# Side-chain changes in a minibinder against Paenibacillus DnaD

The target is the DNA replication protein DnaD from Paenibacillus, represented by a sequence that may cover a single domain. The binding site combines helices and loops from near both ends of the chain with a short helical stretch from between them.

Target sequence: MTIDVSKPLAHDDGFARLPNILFRMYPLLDGFTLETAGLYGYLLSWRQNKADHAMYGMAWLRQADITAETGLSAFKIRQHTEVLRRYGLLNVTKSDRIANKLVYEPLEPLTYEEFRKTYWREEANIS

Starting minibinder, 92 residues: SIEFTGLTPEQARVVRGMAMLVLGRDPSPPPEDESDPSVSIPDGNNYIYLSLSEVRKVKRKLKATEDYELSKKNIKLALEALDKVEAAIEAQ

Here is the predicted structure of the unmutated complex.
């Protein structure tokens, strides 16, 4: 077995790119766990990537399908999506076309500099 | 500098994150200046390098923070871990 660690892994079903900040900094925030980051990655894996598609950048999913594929309960899915929304990583809207589907829009994680400015407010230490 | 192996993987990860947050730098490279006592802490396949003054600064800033978005559990875990790290540096 030879793995060249200087190159990205190849995969015939594609992959979701998860910035390291989701594992290294976001878990410092209240409510954010590795499961939270995992759900974010799952939603990215279903994101429509064709620019001319009406759902471009979004994942249009039934909660039951998420449960079947991830093993997360309905309660855990709602808990994690609320944490993702709270920290600016996800928008969730209702589908006009199918009542049991939601539209999940993963949002770009903050950079380290943005994260620090947002969640380490040094001005509170001055006043 | 000394190596301190007394942290759990969770403690090391949280210490790295809090150090990055408070200090504004990644504590992964070893320091080039050996005049300030320091410690190396295993964290997965890497090390955290913190000087005594940095440990004290992170502890002081975390104790003073009123930021509700940071997990209070993680602040407590980091402070408990940094107490151990500080004691280890001071013992050398």
């Amino acid at each position: 077995m030879t793995i060249d660690v200087s190159k990205p892994l190849a995969h015939d079903d594609g992959f979701a790119r998860l910035p390291n900040i989701l594992f290294r900094m976001y878990p410092l925030l209240d409510g954010f766990t590795l499961e939270t980051a995992g759900l974010y990655g799952y939603l990215l894996s279903w994101r429509q990537n064709k620019a001319d598609h009406a759902m471009y950048g979004m994942a249009w999913l039934r909660q039951a399908d998420i449960t079947a594929e991830t093993g997360l309960s309905a309660f855990k899915i709602r808990q994690h999506t609320e944490v993702l929304r709270r920290y600016g990583l996800l928008n969730v809207t209702k589908s006009d076309r199918i009542a049991n589907k939601l539209v999940y829009e993963p949002l770009e994680p903050l950079t380290y500099e943005e994260f620090r400015k947002t969640y380490w407010r040094e001005e509170a230490n001055i006043s | 500098s000394i190596e301190f192996t007394g942290l759990t993987p969770e403690q090391a990860r949280v210490v790295r994150g809090m150090a990055m947050l408070v200090l504004g730098r990644d504590p992964s490279p070893p320091p080039e200046d050996e005049s300030d006592p320091s410690v190396s802490i295993p964290d997965g396949n890497n090390y955290i390098y913190l000087s005594l003054s940095e440990v004290r600064k992170v502890k002081r800033k975390l104790k003073a923070t009123e930021d509700y978005e940071l997990s209070k559990k993680n602040i407590k875990l980091a402070l408990e871990a940094l107490d151990k790290v500080e004691a280890a540096i001071e013992a050398q």

In the starting model, the binder's first helix lies against target Met25, Leu28, Tyr112, Phe115, Arg116 and Trp120. Its second helix also reaches target Trp120, and the following loop runs beside target Leu28 to Asp30. All structures and outcomes here are computational predictions rather than laboratory measurements. Each variant carries one change to the binder and is compared with the parent, the best design up to that point.

## 1. p.Met18Gly

The change is p.Met18Gly, and the predicted effect is a much looser hold on the target. Binder Met18, in the first helix, rests against target Leu28, whereas the glycine variant cannot be placed reliably on the target. Glycine removes a hydrophobic side chain and tends to destabilize helices, and either effect could contribute.

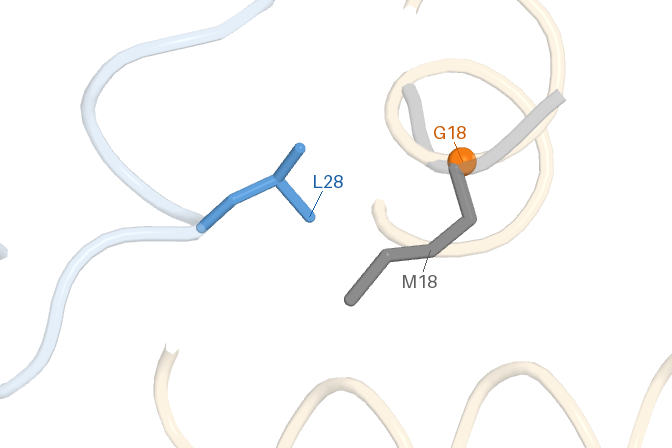
The p.Met18Gly change near target Leu28, with the old side chain in gray, the new residue in orange and target residues in blue. In every panel, a dashed line is a polar contact in that particular model; the text goes by what most predictions agree on, which may be fewer bonds.

## 2. p.Gly24Trp

With p.Gly24Trp, the modelled hold of the binder on the target loosens. Binder Gly24, a loop residue, only grazes target Tyr112 and Arg116, while tryptophan lies against both and reaches target Glu113. The added contacts do not explain the loss, although the loop may need a backbone shape that glycine adopts more easily.

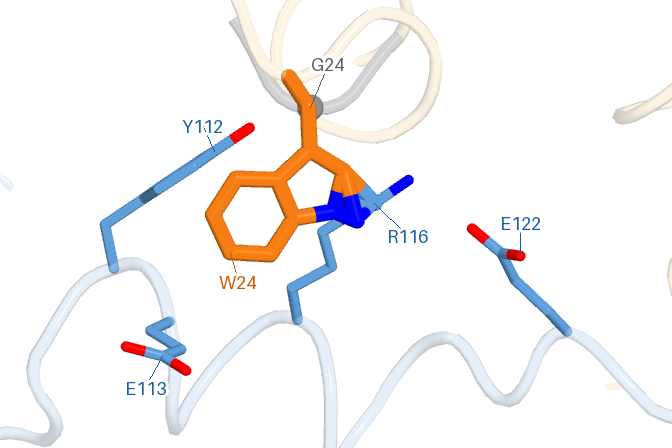
The p.Gly24Trp change beside target Tyr112, Glu113 and Arg116.

## 3. p.Met20Phe

For the p.Met20Phe variant, predicted affinity rises relative to the parent. In the first helix, phenylalanine keeps methionine's contacts with target Met25 and Tyr112 and adds target Arg116, to which its backbone hydrogen bond shifts from Tyr112. A rigid ring plausibly covers this surface better than a flexible chain.

Elsewhere, binder Leu21 takes over from Met18 against target Leu28, and binder Glu69 loses a salt bridge to target Arg121. This variant becomes the parent.

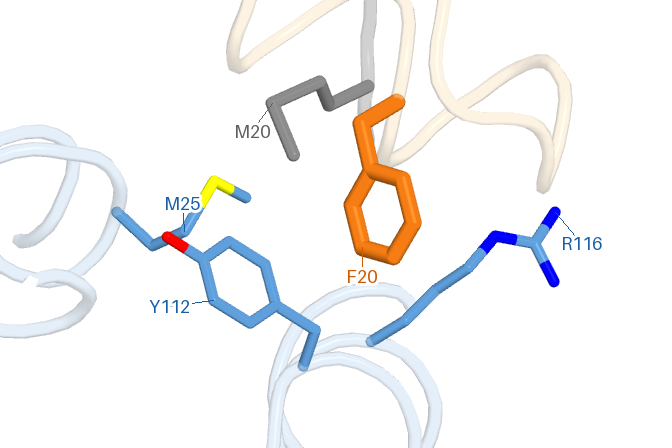
The p.Met20Phe change among target Met25, Tyr112 and Arg116.

## 4. p.Met18Trp

Put simply, p.Met18Trp is predicted to make the binder stick far less tightly. Binder Met18 now only brushes target Leu28, yet tryptophan here leaves no trustworthy model of the complex. Since glycine also fares badly, the position may need a medium-sized side chain, perhaps to support the binder's own fold.

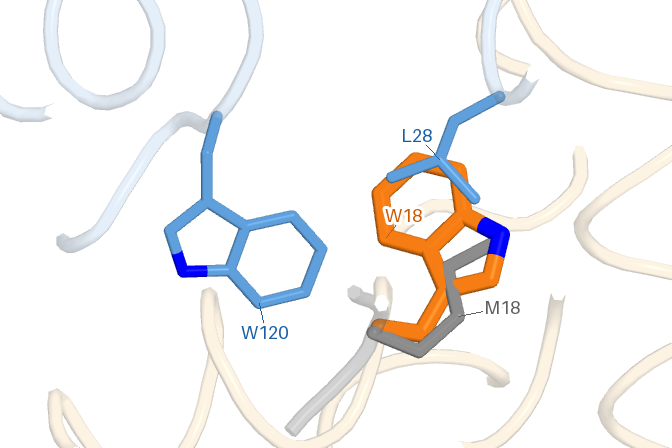
The p.Met18Trp change with target Leu28 and Trp120.

## 5. p.Lys61Tyr

The change p.Lys61Tyr seems to diminish predicted affinity. In the second helix, binder Lys61 leans on target Trp120 and forms a salt bridge with target Glu122. Tyrosine retains only the tryptophan contact, so it apparently gives up a polar interaction without supplying another.

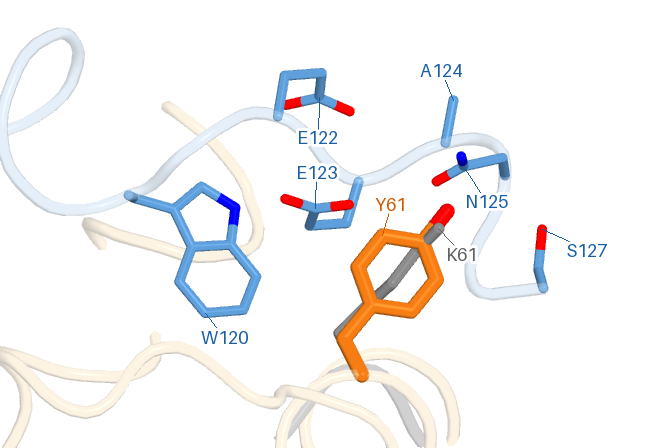
The p.Lys61Tyr change near target Trp120, Glu122 and Asn125.

## 6. p.Gly17Met

Here the change is p.Gly17Met, and the computed hold on the target is much looser. Binder Gly17, in the first helix, lies just within reach of target Met25 and Leu28. Methionine meets target Arg24 and Leu28, but binder Phe20 loses its contacts with target Arg116, and binder Leu21 loses a backbone hydrogen bond to target Trp120. The absence of a side chain probably lets this helix sit close to the target.

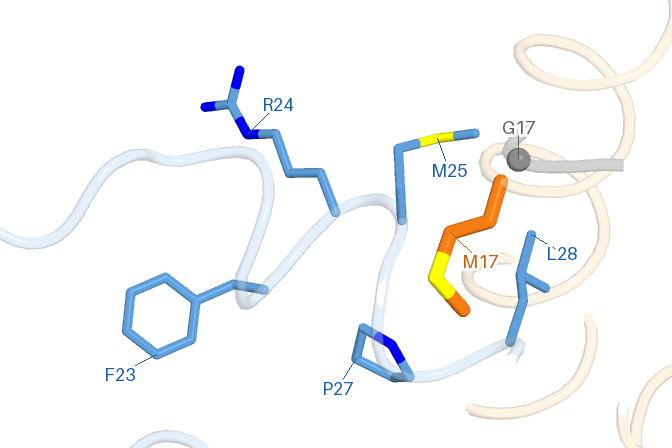
The p.Gly17Met change facing target Arg24, Met25 and Leu28.

## 7. p.Leu62Asn

With p.Leu62Asn, the binder's hold is expected to loosen. Binder Leu62, in the second helix, presses against target Trp120, which asparagine scarcely reaches. A smaller, polar side chain is presumably a poorer partner for the broad indole ring.

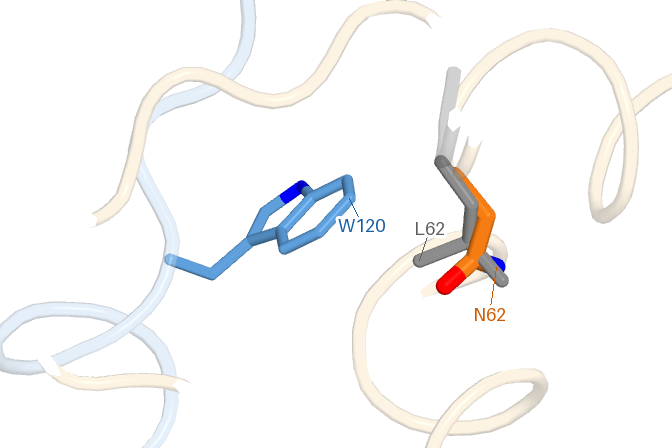
The p.Leu62Asn change next to target Trp120.

## 8. p.Lys61Asn

For the p.Lys61Asn variant, computed affinity rises above that of the parent. Asparagine gives up lysine's salt bridge to target Glu122 but stays against target Trp120. It also contacts target Asn125 and Ile126 and hydrogen-bonds to the backbone of the latter, while binder Arg60 gains a bond to the backbone of target Ser127. The short amide appears well suited to securing the target's C-terminal tail, and the change is carried forward.

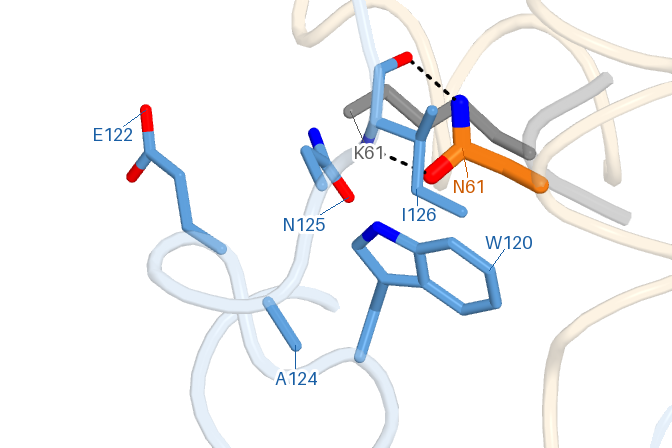
The p.Lys61Asn change with target Trp120, Glu122, Asn125 and Ile126.

## 9. p.Thr65Ala

In the prediction, p.Thr65Ala makes the binder stick more tightly. Both threonine and alanine touch target Trp120 from the loop after the second helix, so the contact differences lie elsewhere. Binder Tyr68 gains target Trp120 and Arg121, and binder Glu69 gains target Tyr87, although binder Leu21 loses target Leu28. Removing a branched side chain may let the loop settle closer to the target. Ala65 joins Phe20 and Asn61 in the parent.

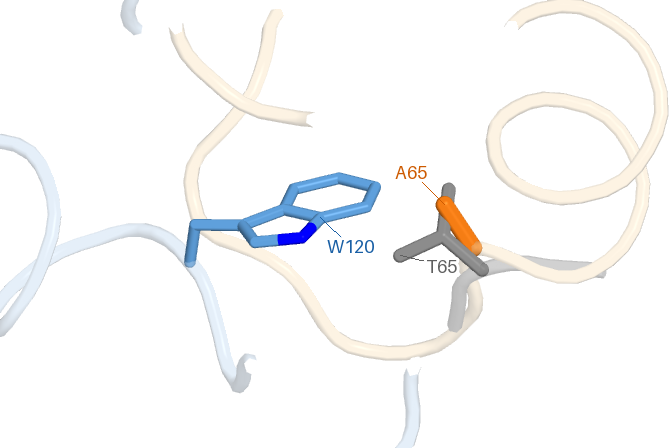
The p.Thr65Ala change beside target Trp120.

## 10. p.Glu69Leu

The change p.Glu69Leu seems to leave modelled affinity essentially intact. In the binder's loop, Glu69 forms a salt bridge with target Arg86, touches target Tyr87 and Tyr119, and pairs its backbone with that of target Asp30. Leucine keeps only the backbone bond and the Tyr119 contact, while binder Leu70 gains target Leu28. The salt bridge therefore looks dispensable or readily offset. The parent keeps glutamate.

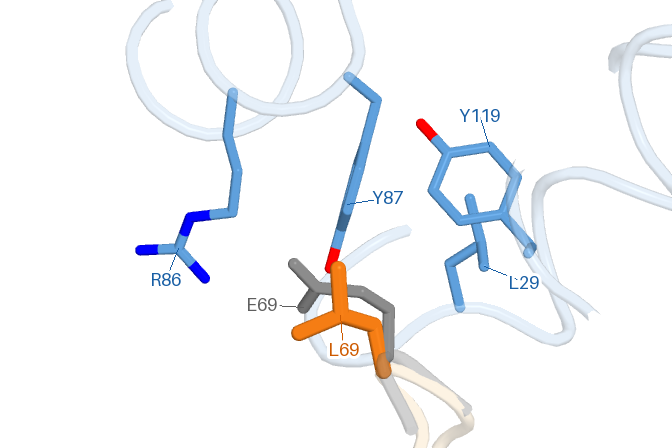
The p.Glu69Leu change near target Arg86, Tyr87 and Tyr119.

## 11. p.Leu21Ile

The change is p.Leu21Ile, and its modelled effect is a looser hold. From the first helix, binder Leu21 nestles among target Met25, Phe115, Arg116 and Trp120. Isoleucine keeps the backbone hydrogen bond to target Arg116 but no longer packs against that residue or Phe115. Because the two side chains are isomers, shape is the likely cause, with branching nearer the backbone fitting this pocket less well.

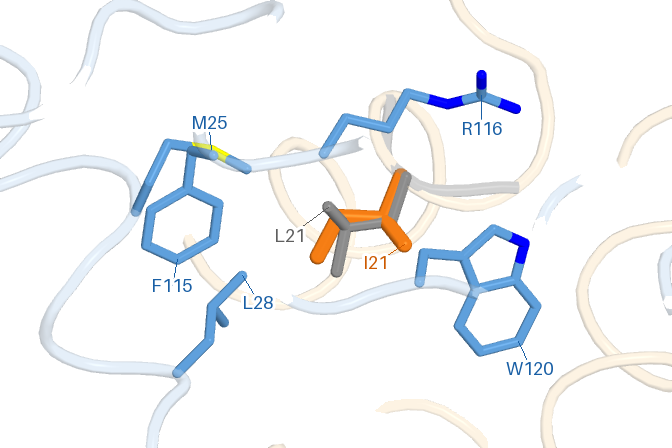
The p.Leu21Ile change among target Met25, Phe115, Arg116 and Trp120.

## 12. p.Asn61His

With p.Asn61His, the predicted hold loosens sharply. Histidine still touches target Trp120 but loses asparagine's contacts with target Asn125 and Ile126. Hydrogen bonds from binder Val22 to target Asn125 and from binder Arg60 to target Ser127 also disappear. Histidine is itself capable of hydrogen bonding, which suggests that the tail needs the geometry of asparagine as well as its polarity.

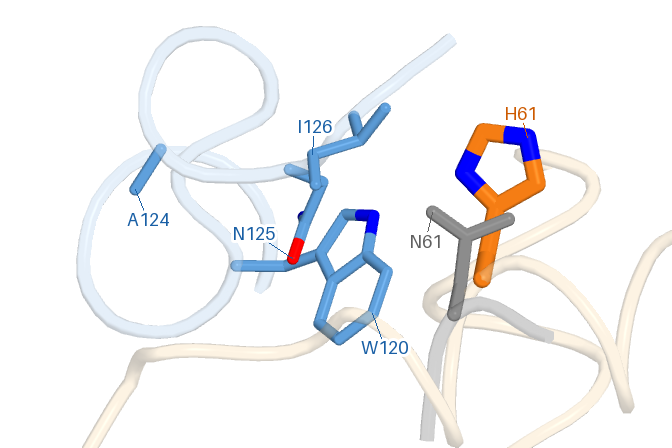
The p.Asn61His change with target Trp120, Asn125 and Ile126.

## 13. p.Tyr68Ile

For the p.Tyr68Ile variant, expected affinity falls relative to the parent. The binder's loop residue Tyr68 spans target Trp120 and Arg121, whereas isoleucine reaches only the tryptophan. A flat aromatic ring probably offers these large side chains a better surface than a short, branched group does.

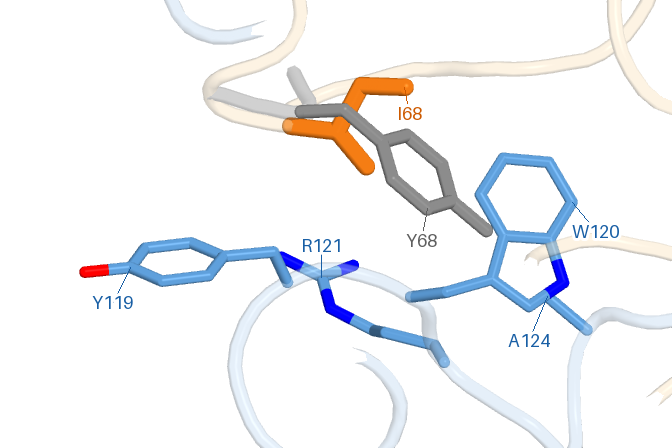
The p.Tyr68Ile change beside target Trp120 and Arg121.

## 14. p.Tyr68Met

Put simply, p.Tyr68Met is computed to make the binder stick less tightly. Methionine touches target Trp120 and Arg121 just as tyrosine does, so the contacts alone do not account for the result. Taken with the isoleucine variant, it suggests that tyrosine's ring or hydroxyl group matters beyond simple reach.

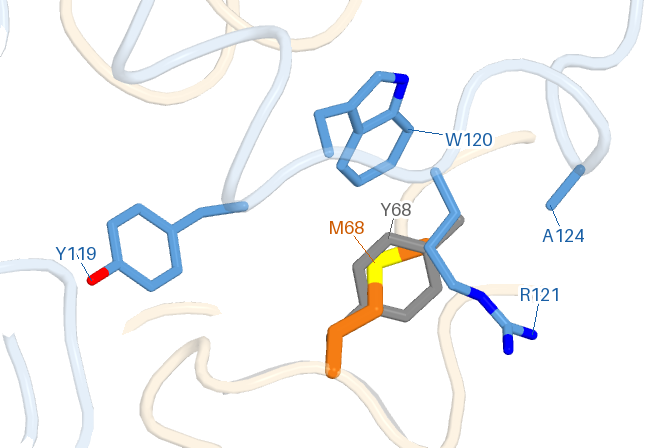
The p.Tyr68Met change near target Trp120 and Arg121.

## 15. p.Glu69Asp

The change p.Glu69Asp appears to leave predicted affinity about where it is. Though shorter, aspartate preserves the backbone bond to target Asp30, the salt bridge to target Arg86 and the contacts with target Tyr87 and Tyr119. Glutamate, leucine and aspartate all share the backbone bond and the Tyr119 contact, which may be what counts here. The change is not retained.

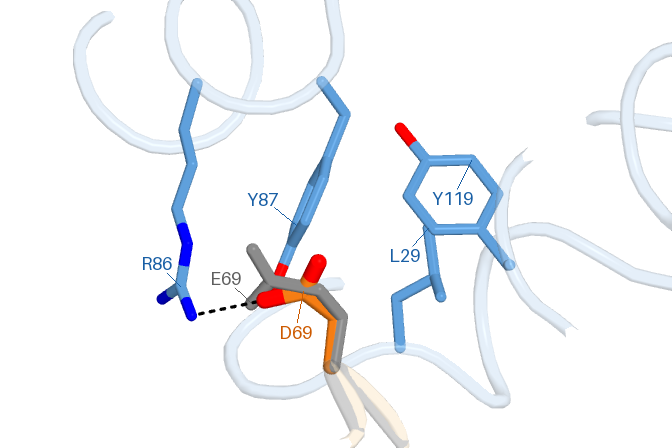
The p.Glu69Asp change facing target Arg86, Tyr87 and Tyr119.

## 16. p.Asn61Lys

The change p.Asn61Lys restores the starting residue, and the predicted hold is looser. Lysine touches target Trp120 and bonds to the backbone of target Asn125, but asparagine's contacts with target Ile126 are gone. Binder Val22 and Arg60 also lose their hydrogen bonds to the target's tail. The preference for asparagine thus persists alongside binder Ala65, probably because it supports this wider network.

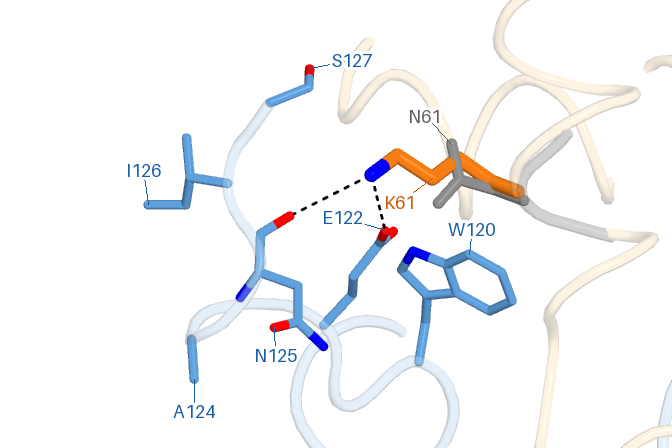
The p.Asn61Lys change with target Trp120, Asn125, Ile126 and Ser127.

## 17. p.Val22Glu

With p.Val22Glu, the computed hold on the target loosens. Binder Val22, in the first helix, lies against target Trp120 and bonds through its backbone to target Arg116 and Asn125. Glutamate adds a hydrogen bond to the tryptophan but loses the one to Asn125, and binder Phe20 parts from target Arg116. The new bond apparently cannot repay these losses and the cost of placing a charge in largely nonpolar surroundings.

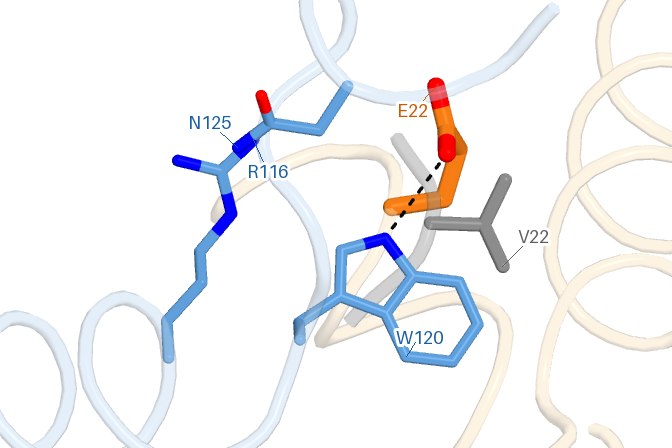
The p.Val22Glu change among target Arg116, Trp120 and Asn125.

## 18. p.Leu70Pro

For the p.Leu70Pro variant, predicted affinity falls steeply. Binder Leu70 contacts target Trp120 and sits between two loop residues that pair with the target's backbone. With proline, no dependable bound arrangement emerges. Its ring may distort that stretch of backbone, in addition to removing leucine's hydrophobic reach.

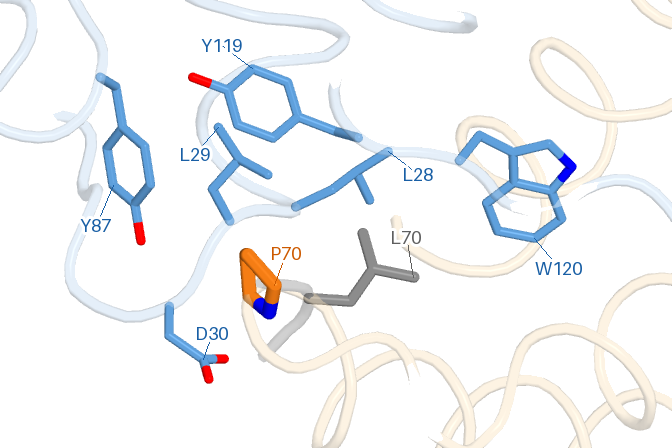
The p.Leu70Pro change near target Leu28, Asp30 and Trp120.

## 19. p.Ser71Phe

In the model, p.Ser71Phe makes the binder stick less tightly. The binder's loop residue Ser71 shares a backbone hydrogen bond with target Leu28. Phenylalanine instead packs against target Leu28, Leu29, Phe115, Tyr119 and Trp120, while binder Glu69 loses its backbone bond to target Asp30 and its salt bridge to target Arg86. The ring seems to gain hydrophobic contact at the price of prying the paired backbones apart.

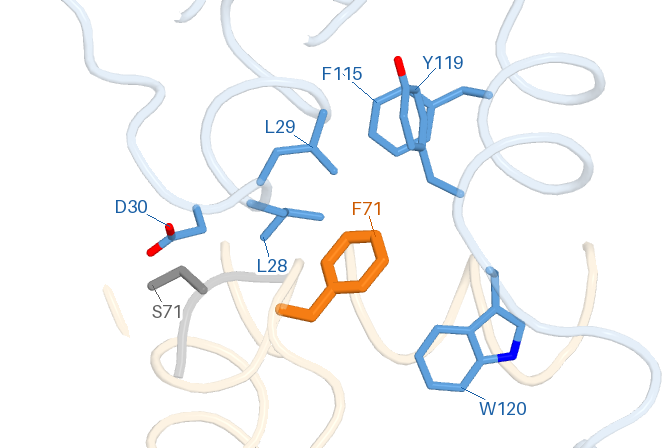
The p.Ser71Phe change among target Leu28, Leu29, Phe115, Tyr119 and Trp120.

## The best design and what the predictions favor

The best design is variant 9, which carries p.Met20Phe, p.Lys61Asn and p.Thr65Ala. Its interface is modelled with confidence, and its predicted binding is far better than that of the starting design.

Its sequence: SIEFTGLTPEQARVVRGMAFLVLGRDPSPPPEDESDPSVSIPDGNNYIYLSLSEVRKVKRNLKAAEDYELSKKNIKLALEALDKVEAAIEAQ

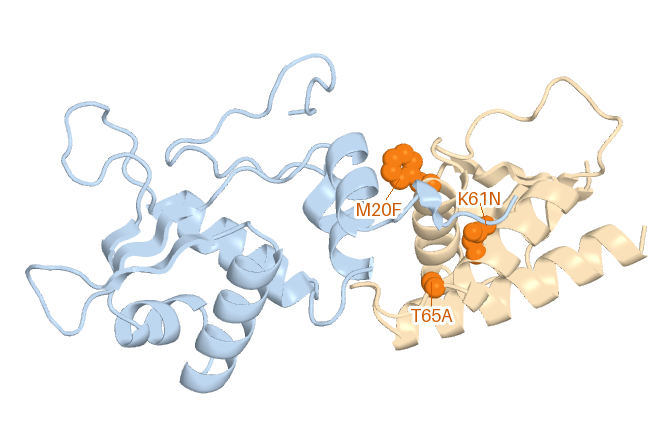
The whole complex, with the target in pale blue, the binder in pale orange and the side chains that differ from the start as orange spheres.

The predictions favor a binder that surrounds target Trp120, here with Leu21, Val22, Asn61, Leu62, Ala65, Tyr68 and Leu70. In the binder's first helix, they prefer glycine at 17, methionine at 18, aromatic phenylalanine at 20, the particular shape of leucine at 21 and nonpolar valine at 22. In the second helix, they prefer leucine at 62 and the short amide of asparagine at 61, which engages the target's tail together with binder Arg60.

The binder's following loop does best with a small residue at 65, tyrosine at 68 and leucine at 70. Its positions 69 and 71 appear to serve mainly by backbone pairing with target Asp30 and Leu28, and 69 accepts either an acidic side chain or leucine.

The predictions disfavor added bulk at binder positions 17, 24 and 71, extremes of size at 18, rings or lysine at 61, polar replacements at 22 and 62, and proline at 70. Across these variants, extra contact tends to help only when the existing packing and backbone pairing largely survive.